# Design notes: an antibody Fv against an XRE family transcriptional regulator

The binder covered a mixed patch of its target, built from helical residues and the loops between them. Lysines and an arginine gave much of it a positive charge, while leucines, methionines and tyrosines offered greasy or aromatic footholds, and a few acidic and small polar residues lay among them. The target was an XRE family transcriptional regulator from Bacilli, a family that typically binds DNA through a helix-turn-helix fold. The binder was an antibody Fv, a heavy and a light variable domain, each numbered sequentially along its own chain.

No laboratory measurement stands behind these notes: the structures were computed, and each effect was called from a prediction model's own assessment of the interface.

Target sequence: MYSKEYSHAAIIAQNIKKYLSENKMLQKELAERVGIAPSTMTDYLKLRSRPSHGVIQKMADVFGVAKSDIDTTYKIEETQSLETMIDSASLFEEVKIDEEDRVAIKDLIRVYFLNKHQ

Starting antibody, the first template: VH: QVQLLQSGAELVRPGASVTLSCKASGYTFTSSRIHWVKQTPVRGLDWIGAFNIADGFMASNQKVKGRAILTADKSSSTAYMELRSLTSEDSAVYYCTRDDADADFEVWGTGTTVTVSS VL: DVLMTQTPLSLPVSLGGQASISCRSSQSLLDLDGDDELEWYLQKPGQSPKLLIYKASNRFSGVPDRFSGSGSGTDFTLKISRVETEDLGVYYCFQDEHPVATFGGGTKLEIK

Here is the predicted structure of the unmutated complex.
Amino acid sequence: MYSKEYSHAAIIAQNIKKYLSENKMLQKELAERVGIAPSTMTDYLKLRSRPSHGVIQKMADVFGVAKSDIDTTYKIEETQSLETMIDSASLFEEVKIDEEDRVAIKDLIRVYFLNKHQ
Amino acid sequence: QVQLLQSGAELVRPGASVTLSCKASGYTFTSSRIHWVKQTPVRGLDWIGAFNIADGFMASNQKVKGRAILTADKSSSTAYMELRSLTSEDSAVYYCTRDDADADFEVWGTGTTVTVSS
Amino acid sequence: DVLMTQTPLSLPVSLGGQASISCRSSQSLLDLDGDDELEWYLQKPGQSPKLLIYKASNRFSGVPDRFSGSGSGTDFTLKISRVETEDLGVYYCFQDEHPVATFGGGTKLEIK
């Protein structure tokens, strides 16, 4: 079993390699554009270290992608929208929720948020 | 000069734990990673894992299944590997080695023989 | 894991002769910069391993020019010309281009 940090580093390294290939970019070129040593880039790709959040952001800027495309663990912060949670709900306090209920609940929530900043 | 000095031979019983030490000198300890390599006559050299001194990042081989705990004490420039739940399959010589930006394993420790015997 | 297969397992040679050791990897070791991330180590009897070759063909500092590495991708060779007694021991190839880092099974160089 790999540690949680090792698995996280592996995901990041795999995505960096993916974007290097898609952009036909050398790993030393990415290192230069991000402002890190070529040896530091090698460390990230060989799972000897994990890039910081700031370094990941710079790589994302270079590739023209989001930070969450490189480090998919930031997609955990992608909260389930309240709409998605309501769409998947089947029970509330032992009462079955049908599609008409979901529409009504969504409308109540919309009214709440429309009035919240008044 | 760069040196890695390892602790002396260990004779331990099955089911026990052992902690091996690797004292570094002649370079900036906190700027490096310490790797651990197992050697047996049958399988030769097997990479066990690595510990990044600067950020505490640990990687380990799936074969040890979380039984290896890699740490370091910055104040004494010493890396440690604790290997738990020992079996006869853990009888081996264990090396520590430092990776370097130019090549992976330029400097090796002296090795520690671990014998697991009932 | 990347499998590293060395041949031969044992290689008897005459002093002054030439030795050739093969290492094959189950996946390409070529990185995106075009470098082959393969290393060769020698472990002499009773000693720790020592680095000989890095990036498939570059001799490490202090390594005699009798040692030469070649190959690319998945197929690599270490050649030793004019074998001397100090060259005896076990030779390992090594990769860490792909996690988890792996060694070859070793090739024992010995005198006939």

## 1. Light p.Asp31Asn

Shown here is this binder carrying light p.Asp31Asn, which was predicted to outperform the template in binding the target. The residue sat in CDR-L1. The model had not settled on a reliable placement for the starting antibody, so what Asp31 did there could not be read. In the new design, Asn31 packed against target Gln27. An uncharged amide probably suits this polar neighbor, though there was no earlier contact to compare. The substitution was carried into the template.

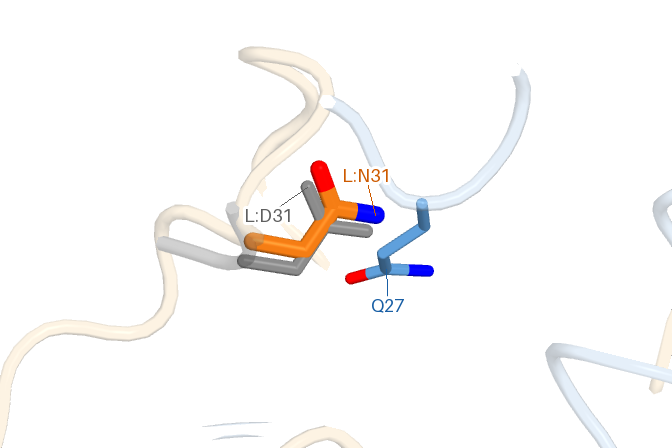
Close-up of light p.Asp31Asn, with target Gln27 drawn. These views use one predicted model apiece and draw its polar contacts as dashes; the text goes by what most predictions agree on, which may be fewer bonds.

## 2. Heavy p.Asp55Tyr with light p.Asp33Tyr

Taken together, heavy p.Asp55Tyr and light p.Asp33Tyr may well bind the target far less tightly than the template, by prediction. In the template, heavy Asp55 in CDR-H2 hydrogen-bonded to target Ser49. Light Asp33 in CDR-L1 packed on Gln27 and Lys28 and hydrogen-bonded to their backbone. The double variant gave no dependable placement, so its new contacts were unreadable. Tyrosine is bulkier than aspartate and carries no negative charge, which may have cost both sites, but the pair could not be separated here. The template was kept.

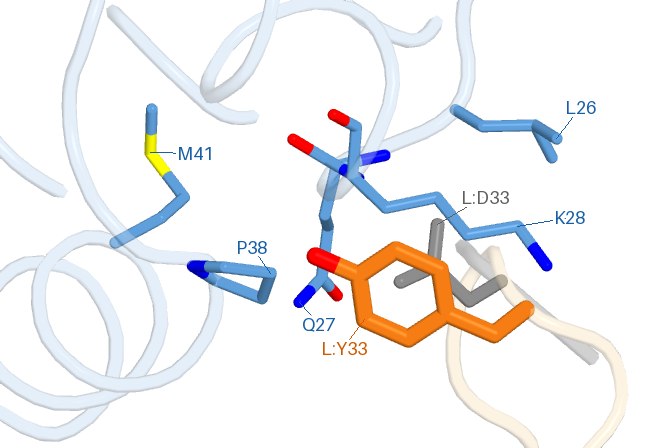
Close-up of light p.Asp33Tyr, the variant laid onto the earlier design's pose, with target residues including Gln27 and Lys28 drawn.

## 3. Light p.Leu32Phe

The verdict on light p.Leu32Phe was strongly improved predicted binding. Leu32, in CDR-L1, had packed on target Lys17 and Leu20. Phe32 kept both contacts, added packing on Ser21 and Gln27, and made a hydrogen bond to Gln27 through its own backbone. The larger aromatic ring likely filled more of this site than leucine did. Phe32 joined Asn31 in the template.

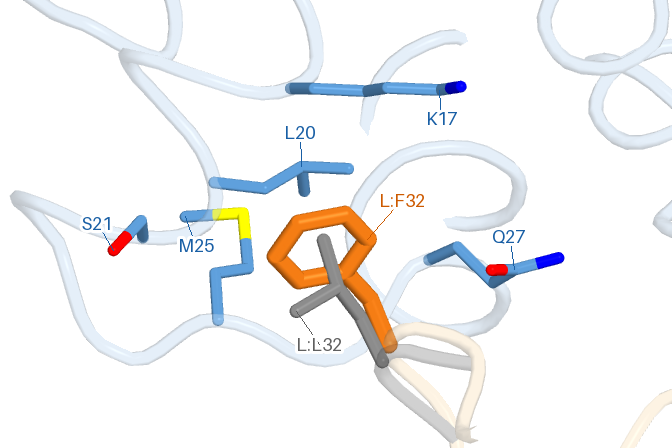
Close-up of light p.Leu32Phe, with target Lys17, Leu20, Ser21, Met25 and Gln27 drawn.

## 4. Heavy p.Asp55Asn

Where heavy p.Asp55Asn was made, this binder's predicted affinity slipped badly. This design tested the CDR-H2 position alone, with a side chain close to aspartate in size. Asn55 still hydrogen-bonded to target Ser49, so that contact did not explain the loss. Elsewhere, light Asp1 gained a hydrogen bond to Tyr2, while heavy Phe57 lost its packing on Leu47. The missing negative charge is a plausible cause, and it would fit the tyrosine variant too, although no salt bridge was modelled for Asp55. The template stayed as it was.

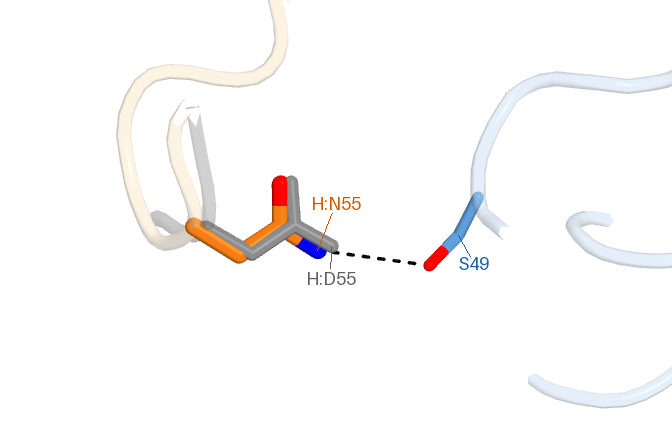
Close-up of heavy p.Asp55Asn, the old binder laid onto the new pose, with target Ser49 drawn.

## 5. Heavy p.Met58Tyr with light p.Pro99Lys

Entry — heavy p.Met58Tyr with light p.Pro99Lys, binder against the target: a large predicted regression from the template. Heavy Met58, in CDR-H2, had only grazed target Ser3 and Tyr6. Light Pro99, in CDR-L3, had packed on Leu47. The variant again lacked a trustworthy placement. Lysine brought a positive charge to a region already rich in basic target residues, a likely handicap, but the tyrosine may have contributed as well. Neither substitution was carried forward.

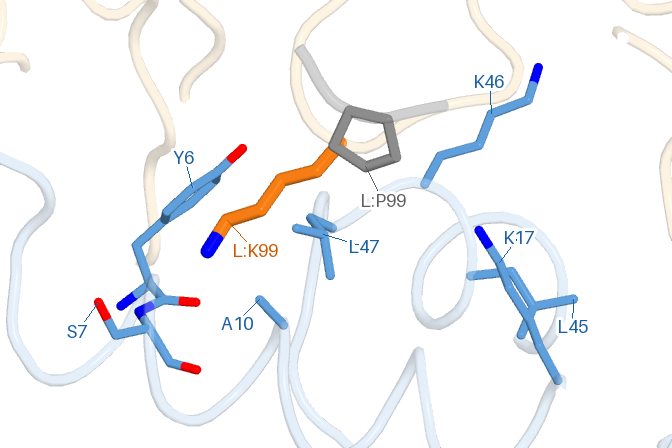
Close-up of light p.Pro99Lys, the variant laid onto the earlier design's pose, with target residues including Lys46 and Leu47 drawn.

## 6. Heavy p.Asp99Gln

Think of heavy p.Asp99Gln as a neutral substitution for predicted binding. Asp99, in CDR-H3, had packed on target Arg48 and formed a salt bridge with it. Gln99 replaced these with a hydrogen bond to the same arginine. Heavy Asp104 also lost its salt bridge with Arg48, and heavy Arg33 lost its packing there. Yet Arg33 no longer crowded Arg48 with like charge, and that relief may have offset the lost attraction. The template kept Asp99.

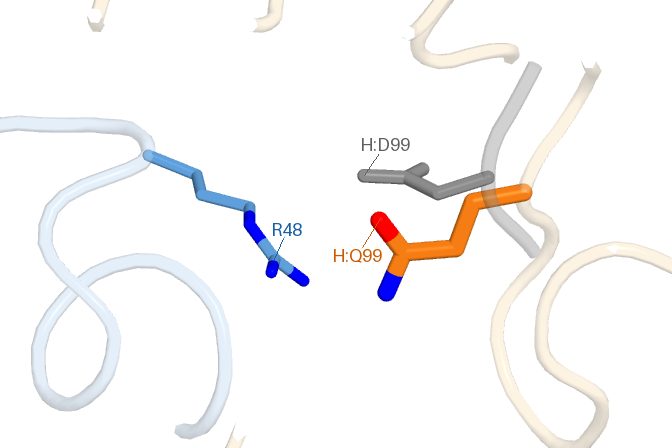
Close-up of heavy p.Asp99Gln, with target Arg48 drawn.

## 7. Heavy p.Asp104Tyr

Shown here is this binder carrying heavy p.Asp104Tyr, which was predicted to match the template in binding the target. Asp104, also in CDR-H3, had formed salt bridges with target Lys46 and Arg48; Tyr104 held no lasting contact. Heavy Asp99 lost its packing on Arg48, and the like-charge approach of heavy Arg33 to Arg48 disappeared. Other acidic side chains served the same basic residues, so this one may have been partly redundant. The template still carried Asp104.

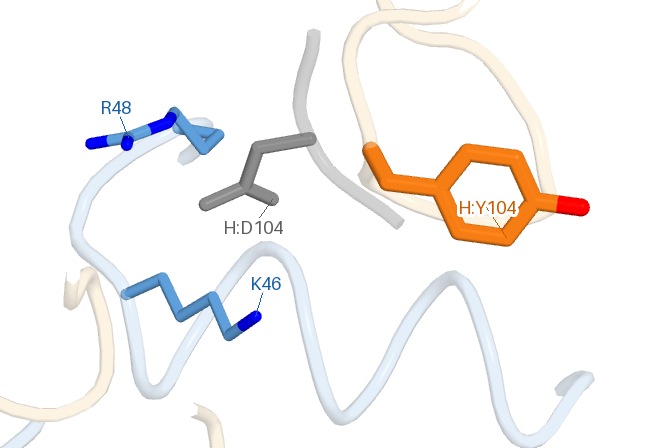
Close-up of heavy p.Asp104Tyr, with target Lys46 and Arg48 drawn.

## 8. Light p.Asp96Gln

Taken alone, the light p.Asp96Gln variant may well bind the target far less tightly than the template, by prediction. Asp96, in CDR-L3, had packed on target Lys46 and formed salt bridges with both Lys46 and Arg48. Gln96 retained only a hydrogen bond to Arg48. A neutral amide cannot form a salt bridge, and losing that charge between two basic residues probably hurt. Asp96 remained in the template.

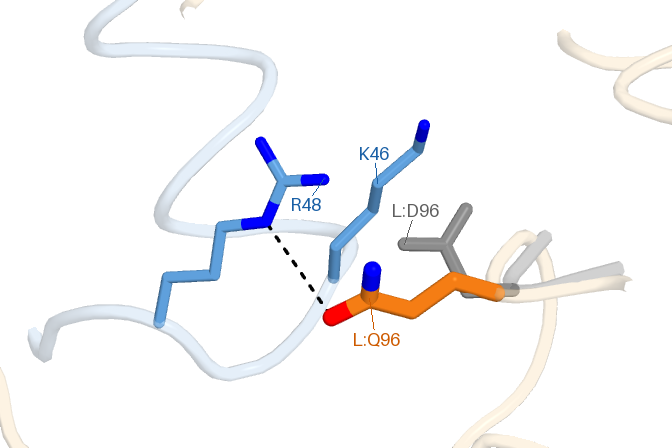
Close-up of light p.Asp96Gln, with target Lys46 and Arg48 drawn.

## 9. Light p.Glu37Asp with light p.Pro99Asn

The verdict on light p.Glu37Asp with light p.Pro99Asn was unchanged predicted binding. Glu37, in CDR-L1, had packed on target Lys46 and formed a salt bridge with it; the shorter Asp37 kept only the salt bridge. In CDR-L3, Asn99 packed on Leu47 as Pro99 had, and added a backbone hydrogen bond to Arg48. Around Arg48, heavy Trp47 gained packing, heavy Asp99 lost its packing and salt bridge, and the like-charge contact from heavy Arg33 vanished. Retained charge and retained packing fit a neutral result, though the pair could hide opposing effects. Neither change entered the template.

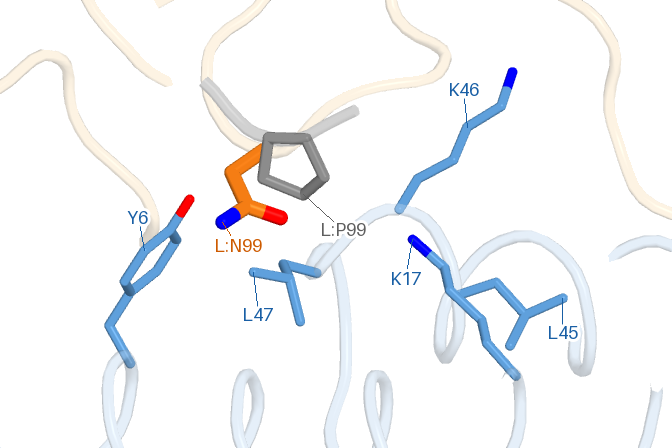
Close-up of light p.Pro99Asn, with target residues including Lys46 and Leu47 drawn.

## 10. Heavy p.Arg33Lys with light p.Leu30Gln

Where heavy p.Arg33Lys and light p.Leu30Gln were made, this binder's predicted affinity climbed. Heavy Arg33, in CDR-H1, had packed on target Asp43 and Arg48 and formed a salt bridge with Asp43, while its charge lay close to that of Arg48. Lys33 kept the packing and the salt bridge without the like-charge conflict. Light residue 30, in CDR-L1, had no lasting contact before or after. Heavy Asp104 lost its salt bridge with Arg48. Easing the repulsion may have helped, but the two substitutions were never separated. Both entered the template.

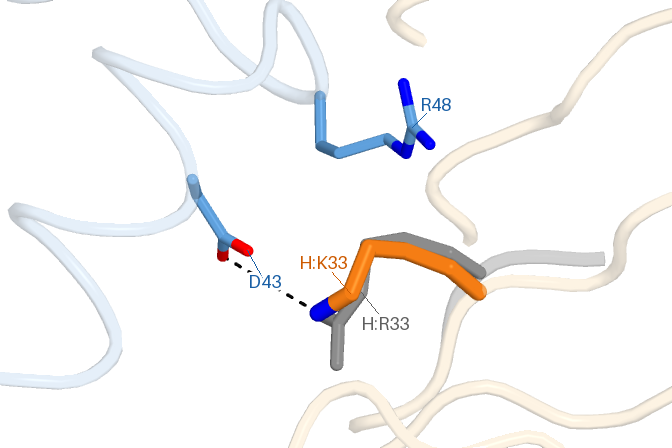
Close-up of heavy p.Arg33Lys, with target Asp43 and Arg48 drawn.

## 11. Heavy p.Gly56Asp with light p.Leu29Val

Entry — heavy p.Gly56Asp with light p.Leu29Val, binder against the target: a predicted improvement on the template. Neither the CDR-H2 position nor the CDR-L1 position held a lasting target contact before or after. Elsewhere, heavy Trp47 gained packing on Arg48, heavy Gln62 a hydrogen bond to Tyr2, and light Asp96 a backbone hydrogen bond to Lys46. Against that, light Glu37 lost its salt bridge with Lys46, and light Asp96 and Pro99 lost packing on it. These mixed shifts did not explain the gain, nor show which substitution mattered. Both were carried forward.

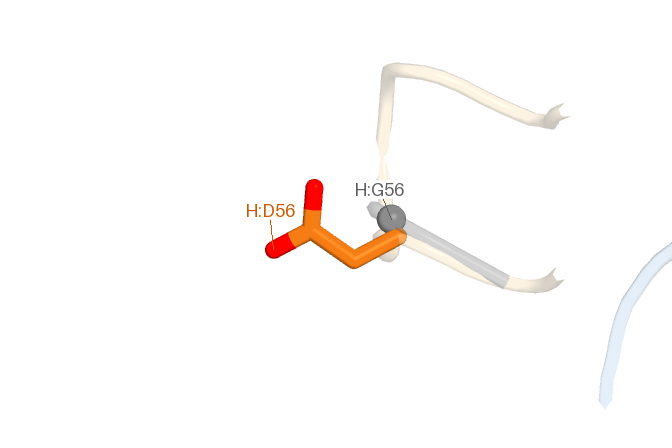
Close-up of heavy p.Gly56Asp, with no target residue near enough to be drawn.

## 12. Heavy p.Asp104Ser

Think of heavy p.Asp104Ser as a neutral substitution for predicted binding. In the current template, Asp104 in CDR-H3 made only marginal contact with target Lys46, and Ser104 made none that lasted. With so little contact to lose, a small polar replacement was probably tolerated, as tyrosine had been earlier. The template was unchanged.

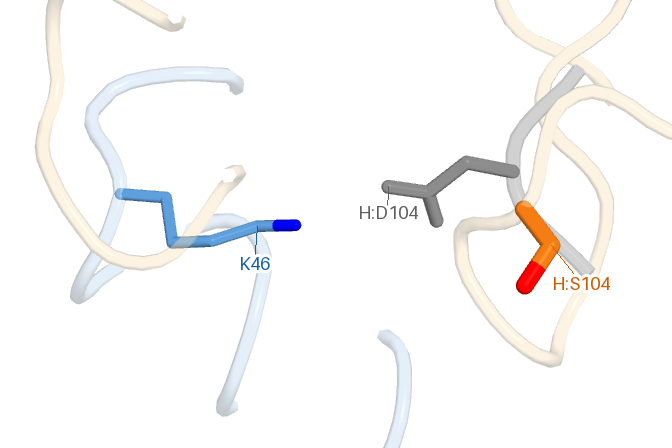
Close-up of heavy p.Asp104Ser, with target Lys46 drawn.

## 13. Heavy p.Asn52Ser

Shown here is this binder carrying heavy p.Asn52Ser, which was predicted to underperform the template by a wide margin in binding the target. Asn52, in CDR-H2, had hydrogen-bonded to the backbone of target Arg48; Ser52 only brushed that residue. Packing was also lost from heavy Phe57 to Leu47, heavy Ala59 to Tyr6 and light Phe32 to Lys17. New contacts from light Asp33 to Leu26 and from the light His98 backbone to Arg48 did not make up for this. Serine's shorter side chain probably could not replace asparagine's hydrogen bond. Asn52 was kept.

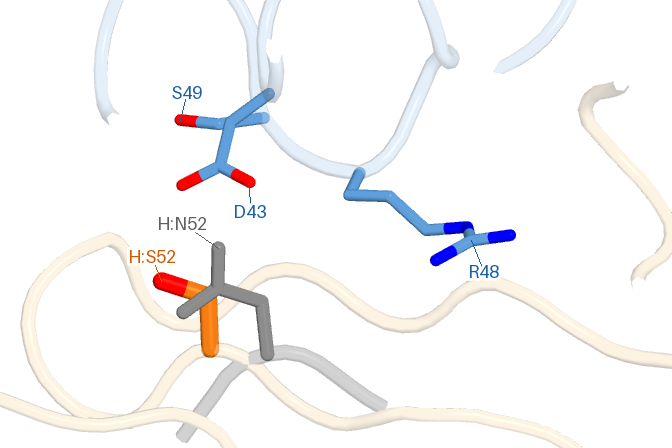
Close-up of heavy p.Asn52Ser, with target Asp43, Arg48 and Ser49 drawn.

## 14. Light p.Asn31Arg

Taken alone, the light p.Asn31Arg variant may well bind the target far less tightly than the template, by prediction. Asn31, in CDR-L1, had packed on target Gln27, whereas Arg31 made only faint contact with Gln27 and Thr42. Its neighbors suffered too: light Phe32 lost its packing on Lys17 and its backbone hydrogen bond to Gln27, and light Asp33 lost its hydrogen bond to the backbone of Lys28. Arginine's size and positive charge were likely both unwelcome beside this lysine-containing surface. Asn31 stayed.

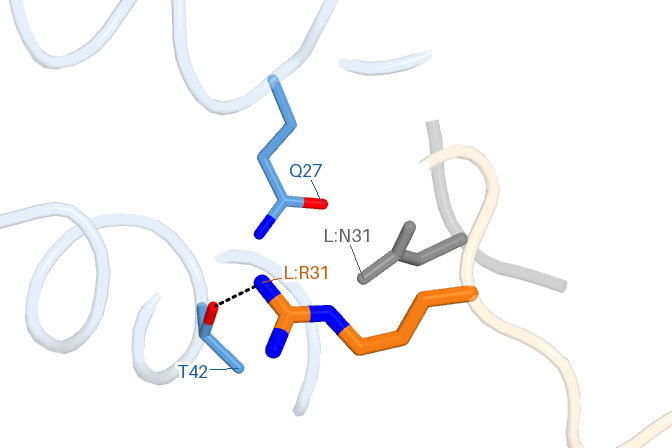
Close-up of light p.Asn31Arg, with target Gln27 and Thr42 drawn.

## 15. Heavy p.Asn52Pro

The verdict on heavy p.Asn52Pro was sharply reduced predicted binding. Proline, with no polar group on its side chain, could not replace Asn52's hydrogen bond to the backbone of target Arg48, and it kept no lasting contact. The whole binder settled differently. Heavy Lys33 gained a hydrogen bond to Thr40 but lost its packing on Arg48, and heavy Phe57 lost its packing on Glu5 and Tyr6. As with serine, the missing hydrogen bond is a reasonable partial explanation. The template kept asparagine.

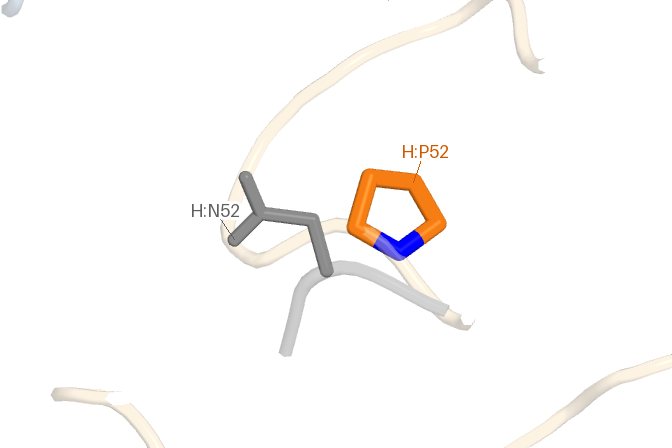
Close-up of heavy p.Asn52Pro, the old binder laid onto the new pose, with no target residue near enough to be drawn.

## 16. Heavy p.Phe57Met

Where heavy p.Phe57Met was made, this binder's predicted affinity slipped badly. Phe57, in CDR-H2, had packed on target Glu5, Tyr6, Ala9, Leu47, Arg48, Ser49 and Arg50; Met57 packed only on Ser49. Heavy Asn52 and Asp55 lost their hydrogen bonds to the Arg48 backbone and to Ser49, and heavy Lys33 lost its packing on Arg48. Methionine is greasy but lacks an aromatic ring, and it probably could not stand in for phenylalanine's broad contact. Phe57 was retained.

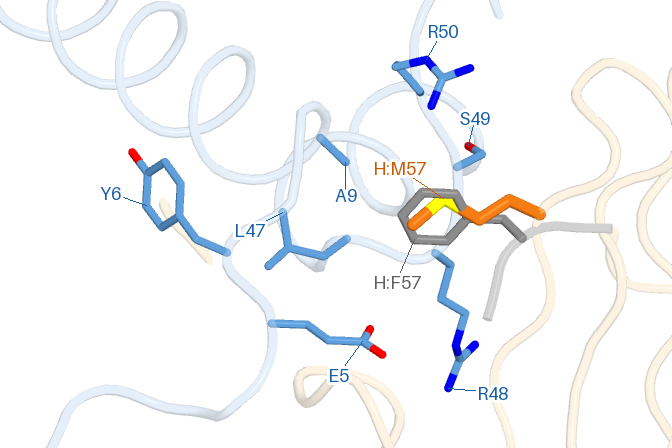
Close-up of heavy p.Phe57Met, with target residues including Tyr6, Leu47 and Ser49 drawn.

## The resulting design

The best design overall was the template reached with heavy p.Gly56Asp and light p.Leu29Val. It also carried heavy p.Arg33Lys and light p.Leu30Gln, p.Asp31Asn and p.Leu32Phe. It was predicted to bind far better than the starting antibody, with a confidently modelled interface.

Final antibody: VH: QVQLLQSGAELVRPGASVTLSCKASGYTFTSSKIHWVKQTPVRGLDWIGAFNIADDFMASNQKVKGRAILTADKSSSTAYMELRSLTSEDSAVYYCTRDDADADFEVWGTGTTVTVSS VL: DVLMTQTPLSLPVSLGGQASISCRSSQSVQNFDGDDELEWYLQKPGQSPKLLIYKASNRFSGVPDRFSGSGSGTDFTLKISRVETEDLGVYYCFQDEHPVATFGGGTKLEIK

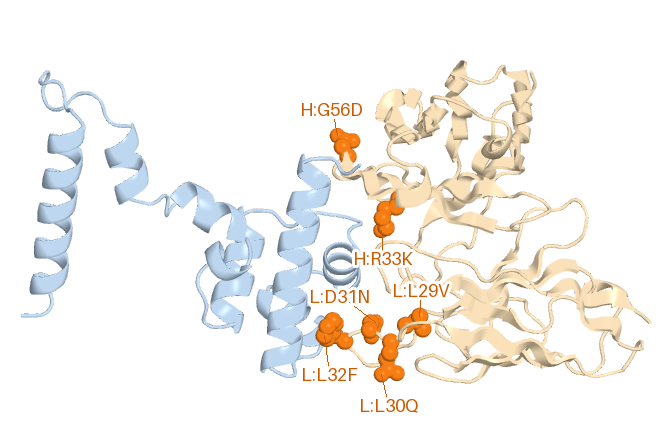
The whole final complex, with the target in pale blue, the binder in pale orange, and the side chains that differ from the start as orange spheres.

## What this target wants from a binder

The predictions favored a heavy-chain CDR-H2 that kept three features: Phe57 for broad aromatic packing, Asn52 for a hydrogen bond to the Arg48 backbone, and a negative charge at position 55. Neither serine nor proline could replace Asn52, and Asn55 fell short even with its hydrogen bond to Ser49 intact.

On the light chain, they favored an aromatic residue at position 32, a small neutral amide at 31, and an acid at 96 to face Lys46 and Arg48. Asp33 also made useful-looking contacts, but it was tested only alongside a change at Asp55.

Not every acid was equally valuable: heavy Asp99 and Asp104 could each be replaced without a predicted cost. Lysine at heavy position 33 kept the salt bridge to Asp43 and looked preferable to arginine, though it arrived with another substitution. The benefit of heavy Asp56 and light Val29 remained unexplained.

What to avoid, on this evidence, is added positive charge near the basic surface, clearest at light position 31 and only suggested at light position 99, along with the loss of the key CDR-H2 side chains.